# Varying a minibinder against a DUF3800 domain-containing protein

The target, a DUF3800 domain-containing protein from Chloroflexota: MPITFTFAGDESGDVSFNFGKGASRYYVMAVIATTEPQKLRQTLAEARQESGLPDTDEFSFHSMSSTAIRQRVFLALRRADFEAWALVVDKTSLIEPFHVMKKLGFYLFFVTELLQAIPAEQREKATLILDEFGGEPNLPLEFRRYMKRRNIPRHFSRVLTKRSKSEPLIQVADLVAGSVLRRDAHRDSEAFDMIKTKFRAVLEYHP

The starting minibinder, 66 residues long: MKIETLIVKDPDKAEALFEQLTEGLKEEIIVIKDLKNYKIFVSKDGKKTVILELKGGKLIVTVIKH

Computed backbone of the complex, before any changes:
């Protein structure tokens, strides 16, 4: 049987450029890949149970206040079998017309910058699972249209959206993105270093 | 007066970004010139000019703060 990858993506930080009202300086896009999606989903379920959290509780890096729980989750991720890619955007380095770009356009531009770092043979025939994008009823179609416009060859054969609380793979992507954001925004690489070997690339966007 | 410039050399990225930046700018500021590959926008207070030029497969973005 051919090796099939399942990808999941999520971001950390916001699209706002209103830094005076608490907008984040950095925007991080992350994608993970695994050949054993059910095993990875089970890894998160076990980490949740071992942490004393309800089975339906969602892992989110931003909301994870317990150092002990964070260390347990990231140790479980370190032992799991997946790959990661991340793109870091310093929003203060973006020329002002980016500040008024539509949110969907901003998302599609930067996810595409990230996806080009993934080997085409790994992503072509794969499924990409994205978090639901508020206000966009057909993100998979818009993603596919954008890939065609950018002439990206051998892109994902299937793109779909799921709610993060229902899809542990998106939660892994969130944790990956959050670990990178924390490294850059707060100079705290503890979580990032625990899963450092999972990264195939950690890119910085240069305008 | 401050001038900032971005040059995007990849033709497919340049064309896509030209369209994406045009879309956002048309909703937020005043369109002065709207040619196929050359657009000029001016802020409502007249203090900023944005020029987008798609030439030879490259995008040139210029921001002038008066």
């Amino acid at each position: 049987m051919p090796i099939t990858f399942t990808f999941a993506g999520d971001e950390s930080g916001d699209v706002s450029f209103n830094f005076g009202k608490g907008a984040s300086r950095y925007y991080v896009m992350a994608v993970i890949a695994t050949t054993e999606p059910q095993k990875l989903r089970q890894t998160l379920a076990e980490a949740r149970q071992e942490s004393g959290l309800p089975d339906t509780d969602e892992f989110s890096f931003h909301s994870m206040s317990s150092t002990a729980i964070r260390q347990r989750v990231f140790l479980a991720l370190r032992r799991a079998d997946f790959e990661a890619w991340a793109l870091v955007v310093d929003k203060t380095s973006l020329i002002e017309p980016f500040h008024v770009m539509k949110k969907l356009g901003f998302y599609l531009f930067f996810v595409t910058e990230l996806l080009q770092a993934i080997p085409a043979e790994q992503r072509e025939k794969a499924t990409l699972i994205l978090d639901e994008f508020g206000g966009e009823p057909n993100l998979p179609l818009e993603f596919r249209r954008y890939m065609k416009r950018r002439n990206i060859p051998r892109h994902f054969s299937r793109v779909l959206t799921k709610r993060s609380k229902s899809e542990p793979l998106i939660q892994v992507a969130d944790l990956v993105a959050g670990s990178v954001l924390r490294r850059d925004a707060h100079r705290d690489s503890e979580a990032f270093d625990m899963i450092k070997t999972k990264f195939r690339a950690v890119l910085e966007y240069h305008p | 007066m401050k001038i900032e410039t971005l040059i995007v050399k990849d033709p497919d990225k340049a064309e896509a970004l030209f369209e994406q930046l045009t879309e956002g700018l048309k909703e937020e500021i005043i369109v002065i010139k709207d040619l196929k590959n050359y657009k000029i926008f001016v802020s409502k207070d007249g203090k900023k000019t944005v020029i987008l030029e798609l030439k030879g497969g490259k995008l040139i973005v210029t921001v002038i703060k008066h």

The site on the target centred on a hydrophobic patch that included I95, P97, F98, V100, M101 and F109. Around it lay the acidic E96 and E113, the basic K102, R149 and R150, and the polar Y146 and N151. The binder laid helix 1 across this surface, while its strands met the target near I95, E96 and P97.

All structures and binding effects here were computed, not measured, and may be mistaken. Each round mutated the current lead, the best design up to that point.

## Helix 1 and the hydrophobic patch

Round 1 introduced E4M/L17W. Binder E4, on strand 1, rested against target I95, and binder L17, on helix 1, against target F98 and F109. Relative to the starting design, the pair was predicted to be highly detrimental to binding. The variant could not be placed reliably on the target. Tryptophan may have been too bulky for the space leucine filled, although its effect could not be separated from that of E4M.

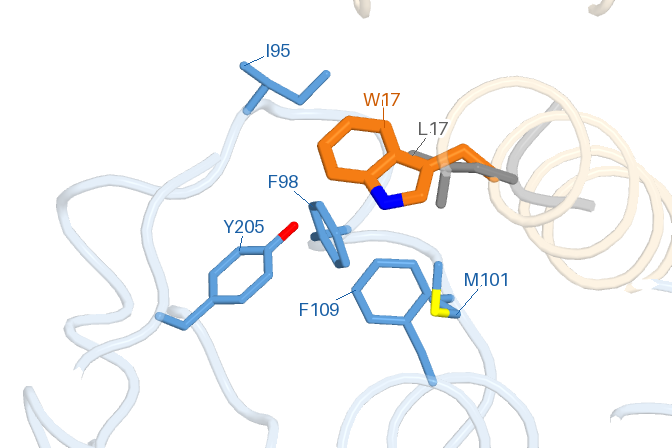
L17W near target F98, M101 and F109, with the old side chain in gray, the new one in orange and target residues in blue. Only one of the repeated predictions is pictured each time, with dashes for its possible hydrogen bonds; the text follows the consensus of the predictions, so the two can differ.

Round 2 tried D12Y/E23L. Binder D12 touched target R150 and hydrogen-bonded to N151, while binder E23 formed a salt bridge with target K102. Scored against the target, the variant showed a large loss in predicted affinity. No dependable binding arrangement emerged. Removing acidic groups that faced basic target residues was one possible cause, and the bulk of tyrosine another.

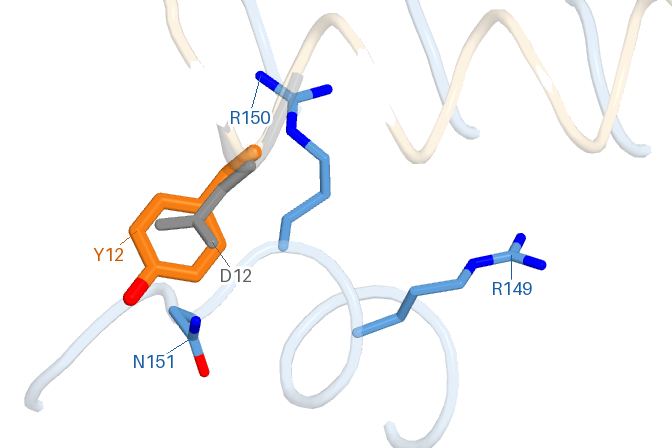
D12Y beside target R149, R150 and N151, with the variant laid onto the earlier design's pose.

Round 3 made the single mutation Q20F. Binder Q20 lay against target Y146 and hydrogen-bonded both to it and to the backbone of target G105. The result was a steep predicted affinity loss. The phenylalanine reached target F98, M101, F106 and F109, but the binder shifted. Its V8 and L25 gained contacts, while its D12 left target R150 and N151 and its K13 left target F109. Glutamine's hydrogen bonds probably held the helix in register, a job that extra hydrophobic contact could not replace.

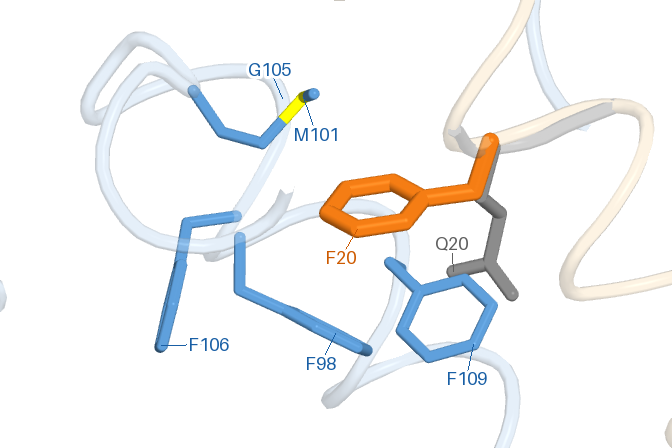
Q20F among target F98, M101, G105, F106 and F109, with the old binder laid onto the new pose.

Round 4 combined D12K/L21F. Binder D12 sat by target R150 and N151, and binder L21 covered target P97 and M101. Predicted binding placed the variant above the starting design, and it became the current lead. K12 kept the same neighbours without the hydrogen bond, while F21 added contact with target F98. Binder L25 now touched target P97, which binder V50 and V63 left. The aromatic ring plausibly filled the patch better, but this round alone could not apportion the credit.

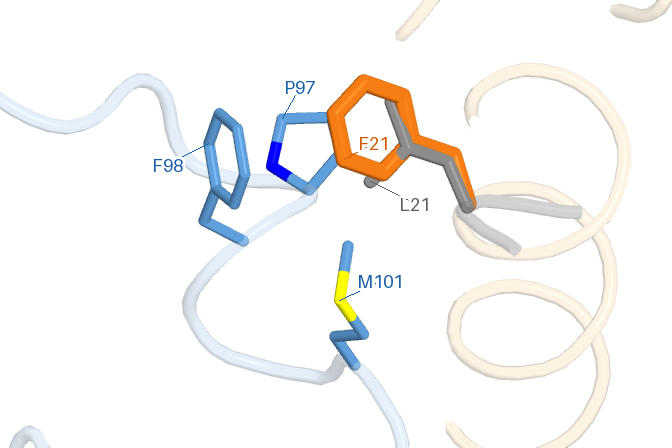
L21F with target P97, F98 and M101.

Round 5 introduced L17K at the binder leucine facing target F98 and F109. Built into the current lead, the mutation was predicted to loosen binding severely. The model found no convincing placement, probably because burying a charge between hydrophobic rings is costly.

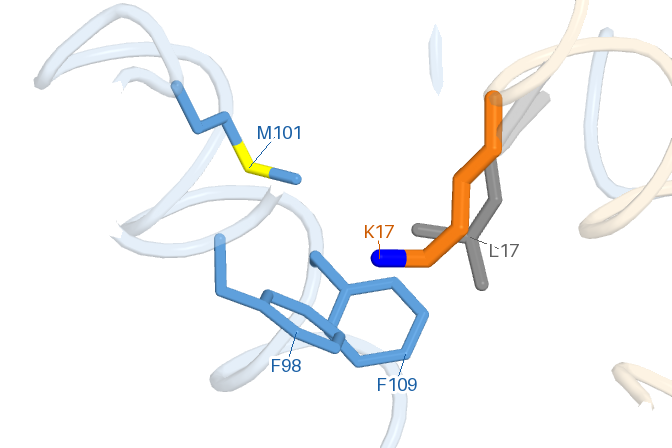
L17K near target F98, M101 and F109, with the variant laid onto the earlier design's pose.

Round 6 tested F21I, replacing the binder ring that spanned target P97, F98 and M101. Relative to the current lead, it was expected to be strongly detrimental to binding. Isoleucine reached only P97, and binder L25 lost its own contact with that proline, although binder V63 regained one. Hydrophobicity alone seemed insufficient: a shorter, beta-branched side chain could not cover the same surface, and it also suits a helix less well.

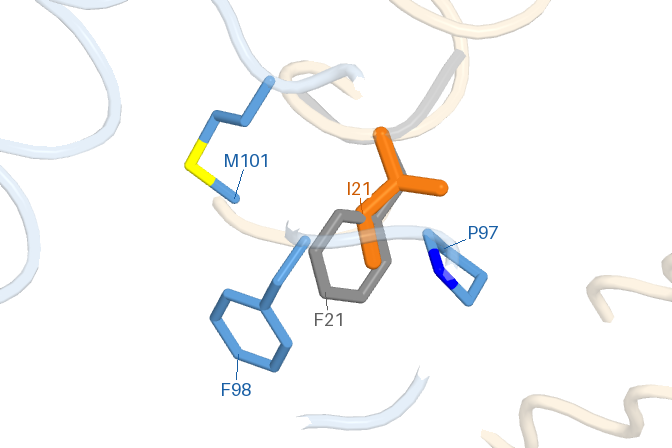
F21I with target P97, F98 and M101.

## The helix beside target R150

Round 7 paired K12D/A16I. Binder K12 touched target R150 and N151, and binder A16 nestled among target Y146, R149 and R150. The computed affinity was essentially unchanged, and the current lead stayed. D12 recovered the hydrogen bond to N151, whereas I16 touched only Y146. Either both mutations mattered little or their effects cancelled.

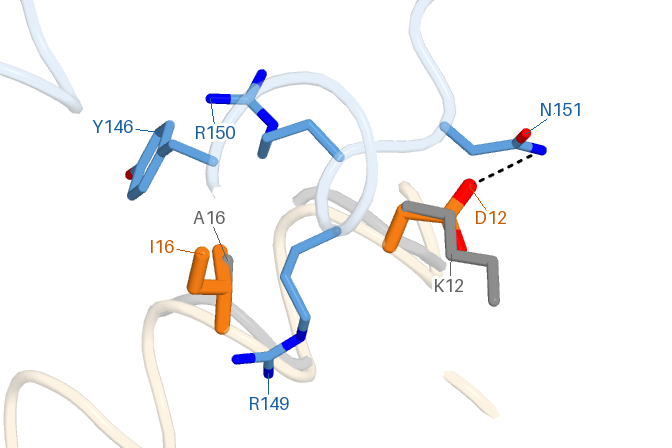
K12D/A16I beside target Y146, R149, R150 and N151.

Round 8 made K13E/L17M. Binder K13 lay along target F109 and R150 and formed a salt bridge with E113, while binder L17 met target F98 and F109. Predicted affinity fell sharply. E13 paired with R150 but brought a negative charge close to E113, and M17 no longer reached F98. Binder K12 and A16 also lost contact with target R150 and Y146, respectively, though binder E23 gained a salt bridge to target K102. Repulsion from E113, poorer hydrophobic fit or both could have been responsible.

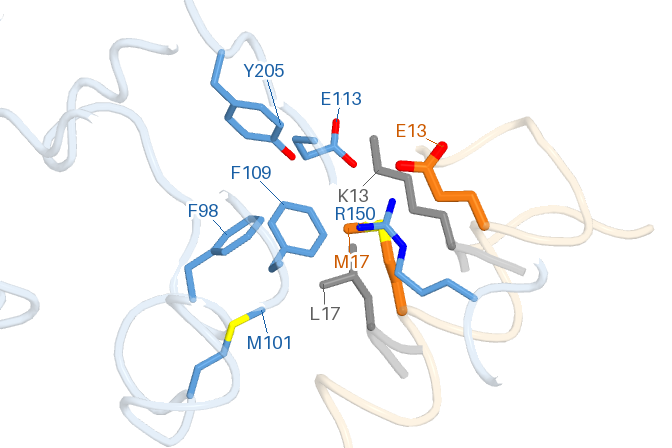
K13E/L17M with target F98, F109, E113 and R150.

## The edge around target V100 and K102

Round 9 tried E27W. Binder E27, late in helix 1, formed a salt bridge with target K102. The prediction put this variant far below the current lead. With no trustworthy complex to inspect, the cause remained uncertain, but tryptophan both removed the complementary charge and demanded more room.

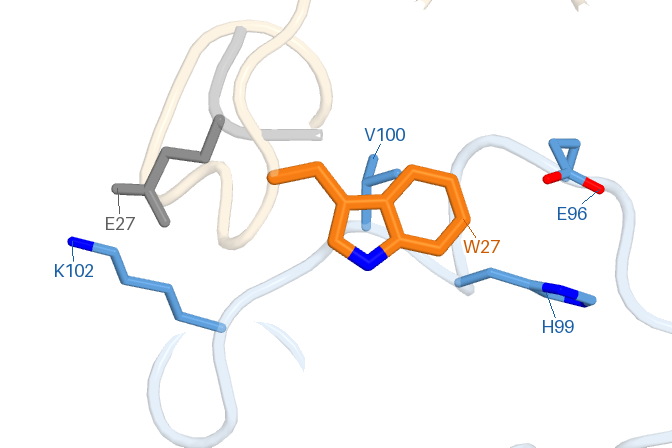
E27W near target E96, H99, V100 and K102.

Round 10 introduced I29Y in a binder loop, where isoleucine had no steady contact with the target. Added to the current lead, the mutation tightened modelled binding and was carried forward alongside D12K/L21F. Y29 only grazed target E96 and V100, while binder E4 left target I95 and came near the like-charged E96. These contacts did not explain the gain.

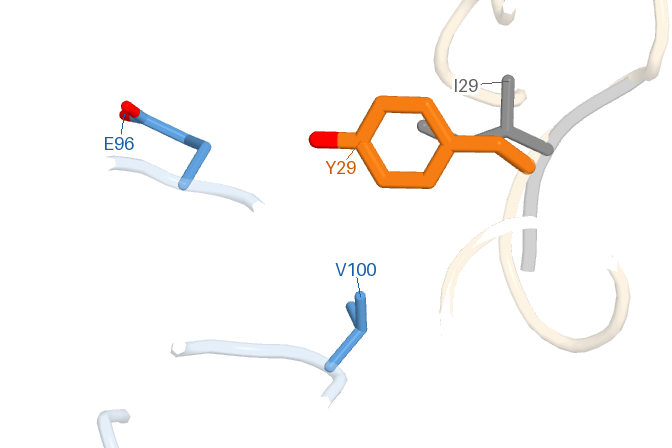
I29Y with target E96 and V100.

## Across the rim and centre

Round 11 combined K12D/K13R. Binder K12 bordered target R150 and N151, and binder K13 touched target F109 and R150 while pairing with E113. Relative to the current lead, the mutations were predicted to be neutral for binding and were not kept. D12 hydrogen-bonded to N151, R13 preserved lysine's contacts, and binder A16 lost touch with target R149. Either long, basic side chain appeared able to serve at position 13.

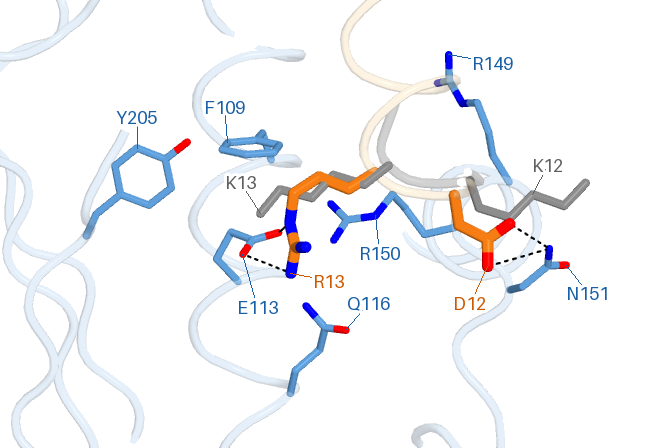
K12D/K13R with target F109, E113, R150 and N151.

Round 12 tested E28W, at a binder glutamate that leaned on target V100. Evaluated against the target, the variant showed no real change in predicted affinity, so the current lead remained. Tryptophan also touched just V100, suggesting an exposed position where a larger surface found nothing more to cover.

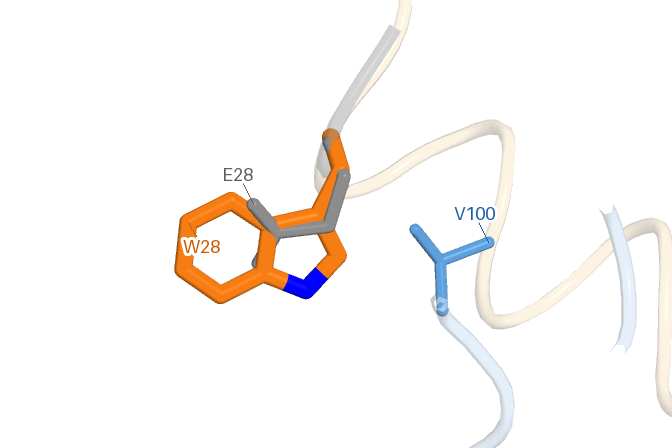
E28W beside target V100.

Round 13 made T5I/K12D. Binder T5, on strand 1, lightly brushed target I95, and binder K12 adjoined target R150 and N151. Predicted affinity came out at about parity, and neither mutation was adopted. I5 remained on the fringe of I95, and D12 again hydrogen-bonded to N151. Position 5 probably lay too far out for added hydrophobicity to count.

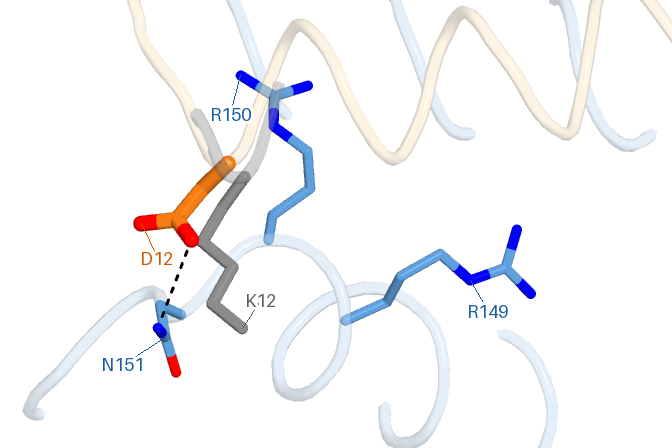
K12D with target R149, R150 and N151.

Round 14 introduced F21N at the binder ring lying over target P97, F98 and M101. Modelled binding ranked it far below the current lead. The variant had no well-defined position on the target. As with isoleucine, lost coverage of the patch was a likely cause, here compounded by a polar amide facing a nonpolar surface.

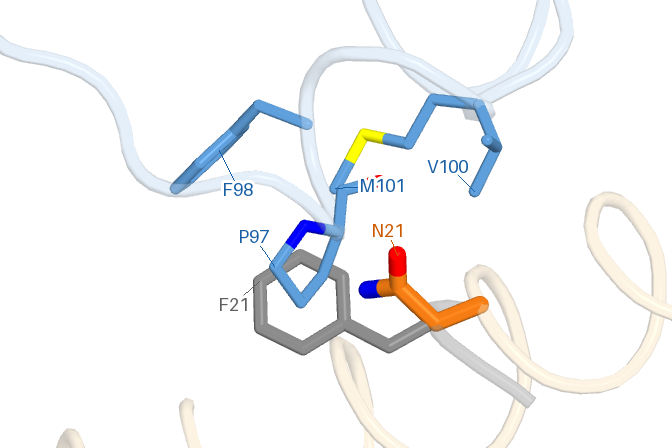
F21N near target P97, F98, V100 and M101.

Round 15 paired K13S/E28M. Binder K13 engaged target F109, E113 and R150, and binder E28 touched target V100. Placed in the current lead, the mutations were predicted to weaken binding. S13 hydrogen-bonded to R150 but reached neither F109 nor E113, while M28 stayed on V100. Binder K65 also lost its salt bridge to target E96, and binder A16 its contact with target R149. Since position 28 had tolerated tryptophan, the short serine was the likelier cause, though it was not tested alone.

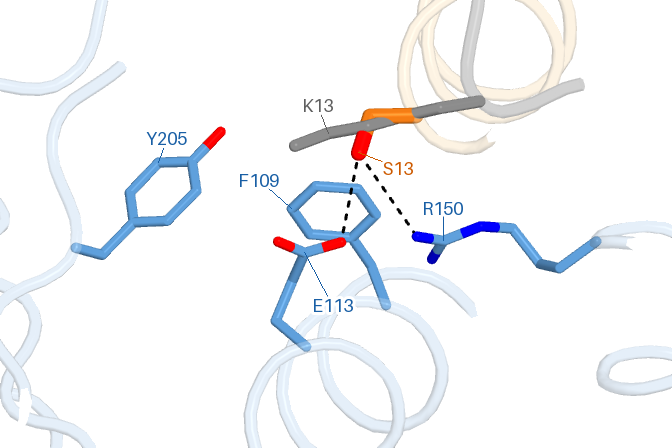
K13S with target F109, E113, R150 and Y205.

Round 16 tested K12D by itself, at the binder lysine next to target R150 and N151. It was expected to be neutral for binding, and the current lead was retained. Aspartate restored the hydrogen bond to N151 without evident benefit, perhaps because water competes well for such bonds at a rim. This result pointed to L21F as the source of the gain in round 4.

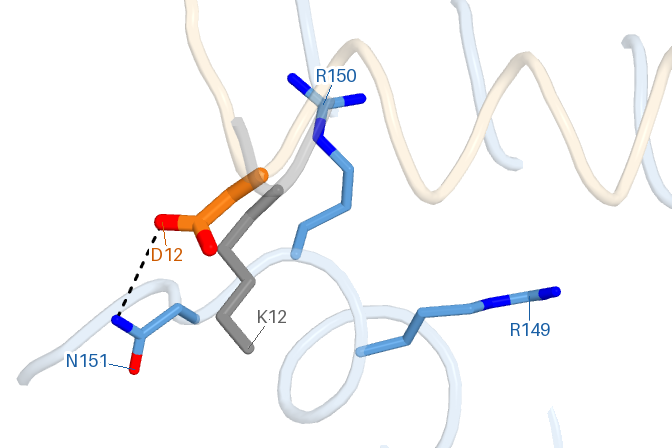
K12D beside target R149, R150 and N151.

## The whole interface

The best design overall was the round 10 variant, carrying D12K/L21F/I29Y, and its predicted binding was far better than that of the start.

Its sequence: MKIETLIVKDPKKAEALFEQFTEGLKEEYIVIKDLKNYKIFVSKDGKKTVILELKGGKLIVTVIKH

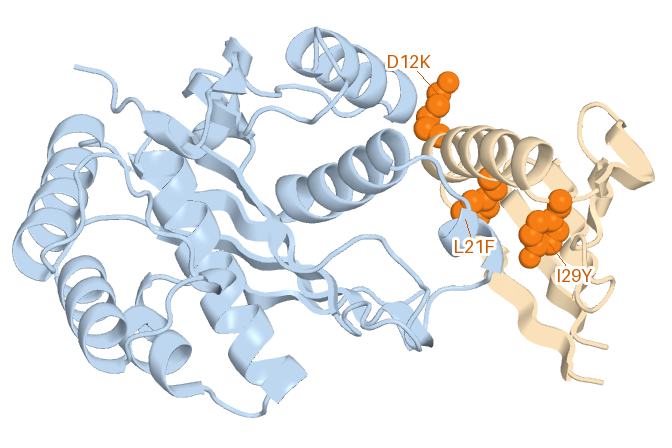
The final complex, with the target in pale blue, the binder in pale orange and the side chains that differ from the start as orange spheres.

The predictions favoured a binder whose helix 1 matched the target's hydrophobic patch in shape as well as chemistry. At binder position 21, phenylalanine over target P97, F98 and M101 did best, with leucine apparently next and isoleucine and asparagine far behind. At binder position 17, they favoured leucine against target F98 and F109. Lysine there did poorly, as did tryptophan and methionine, although those two came with other mutations.

Around that centre, the predictions favoured keeping specific polar partners: binder Q20 for target G105 and Y146, binder E27 for target K102, and lysine or arginine at binder position 13 for target E113 and F109. They also preferred tyrosine at binder position 29, for unclear reasons. Binder position 12 accepted aspartate or lysine, and position 28 glutamate or tryptophan. The changes they argued against were shrinking or adding polarity to the hydrophobic centre, and trading the hydrogen bonds of Q20 or the salt bridge of E27 for aromatic bulk.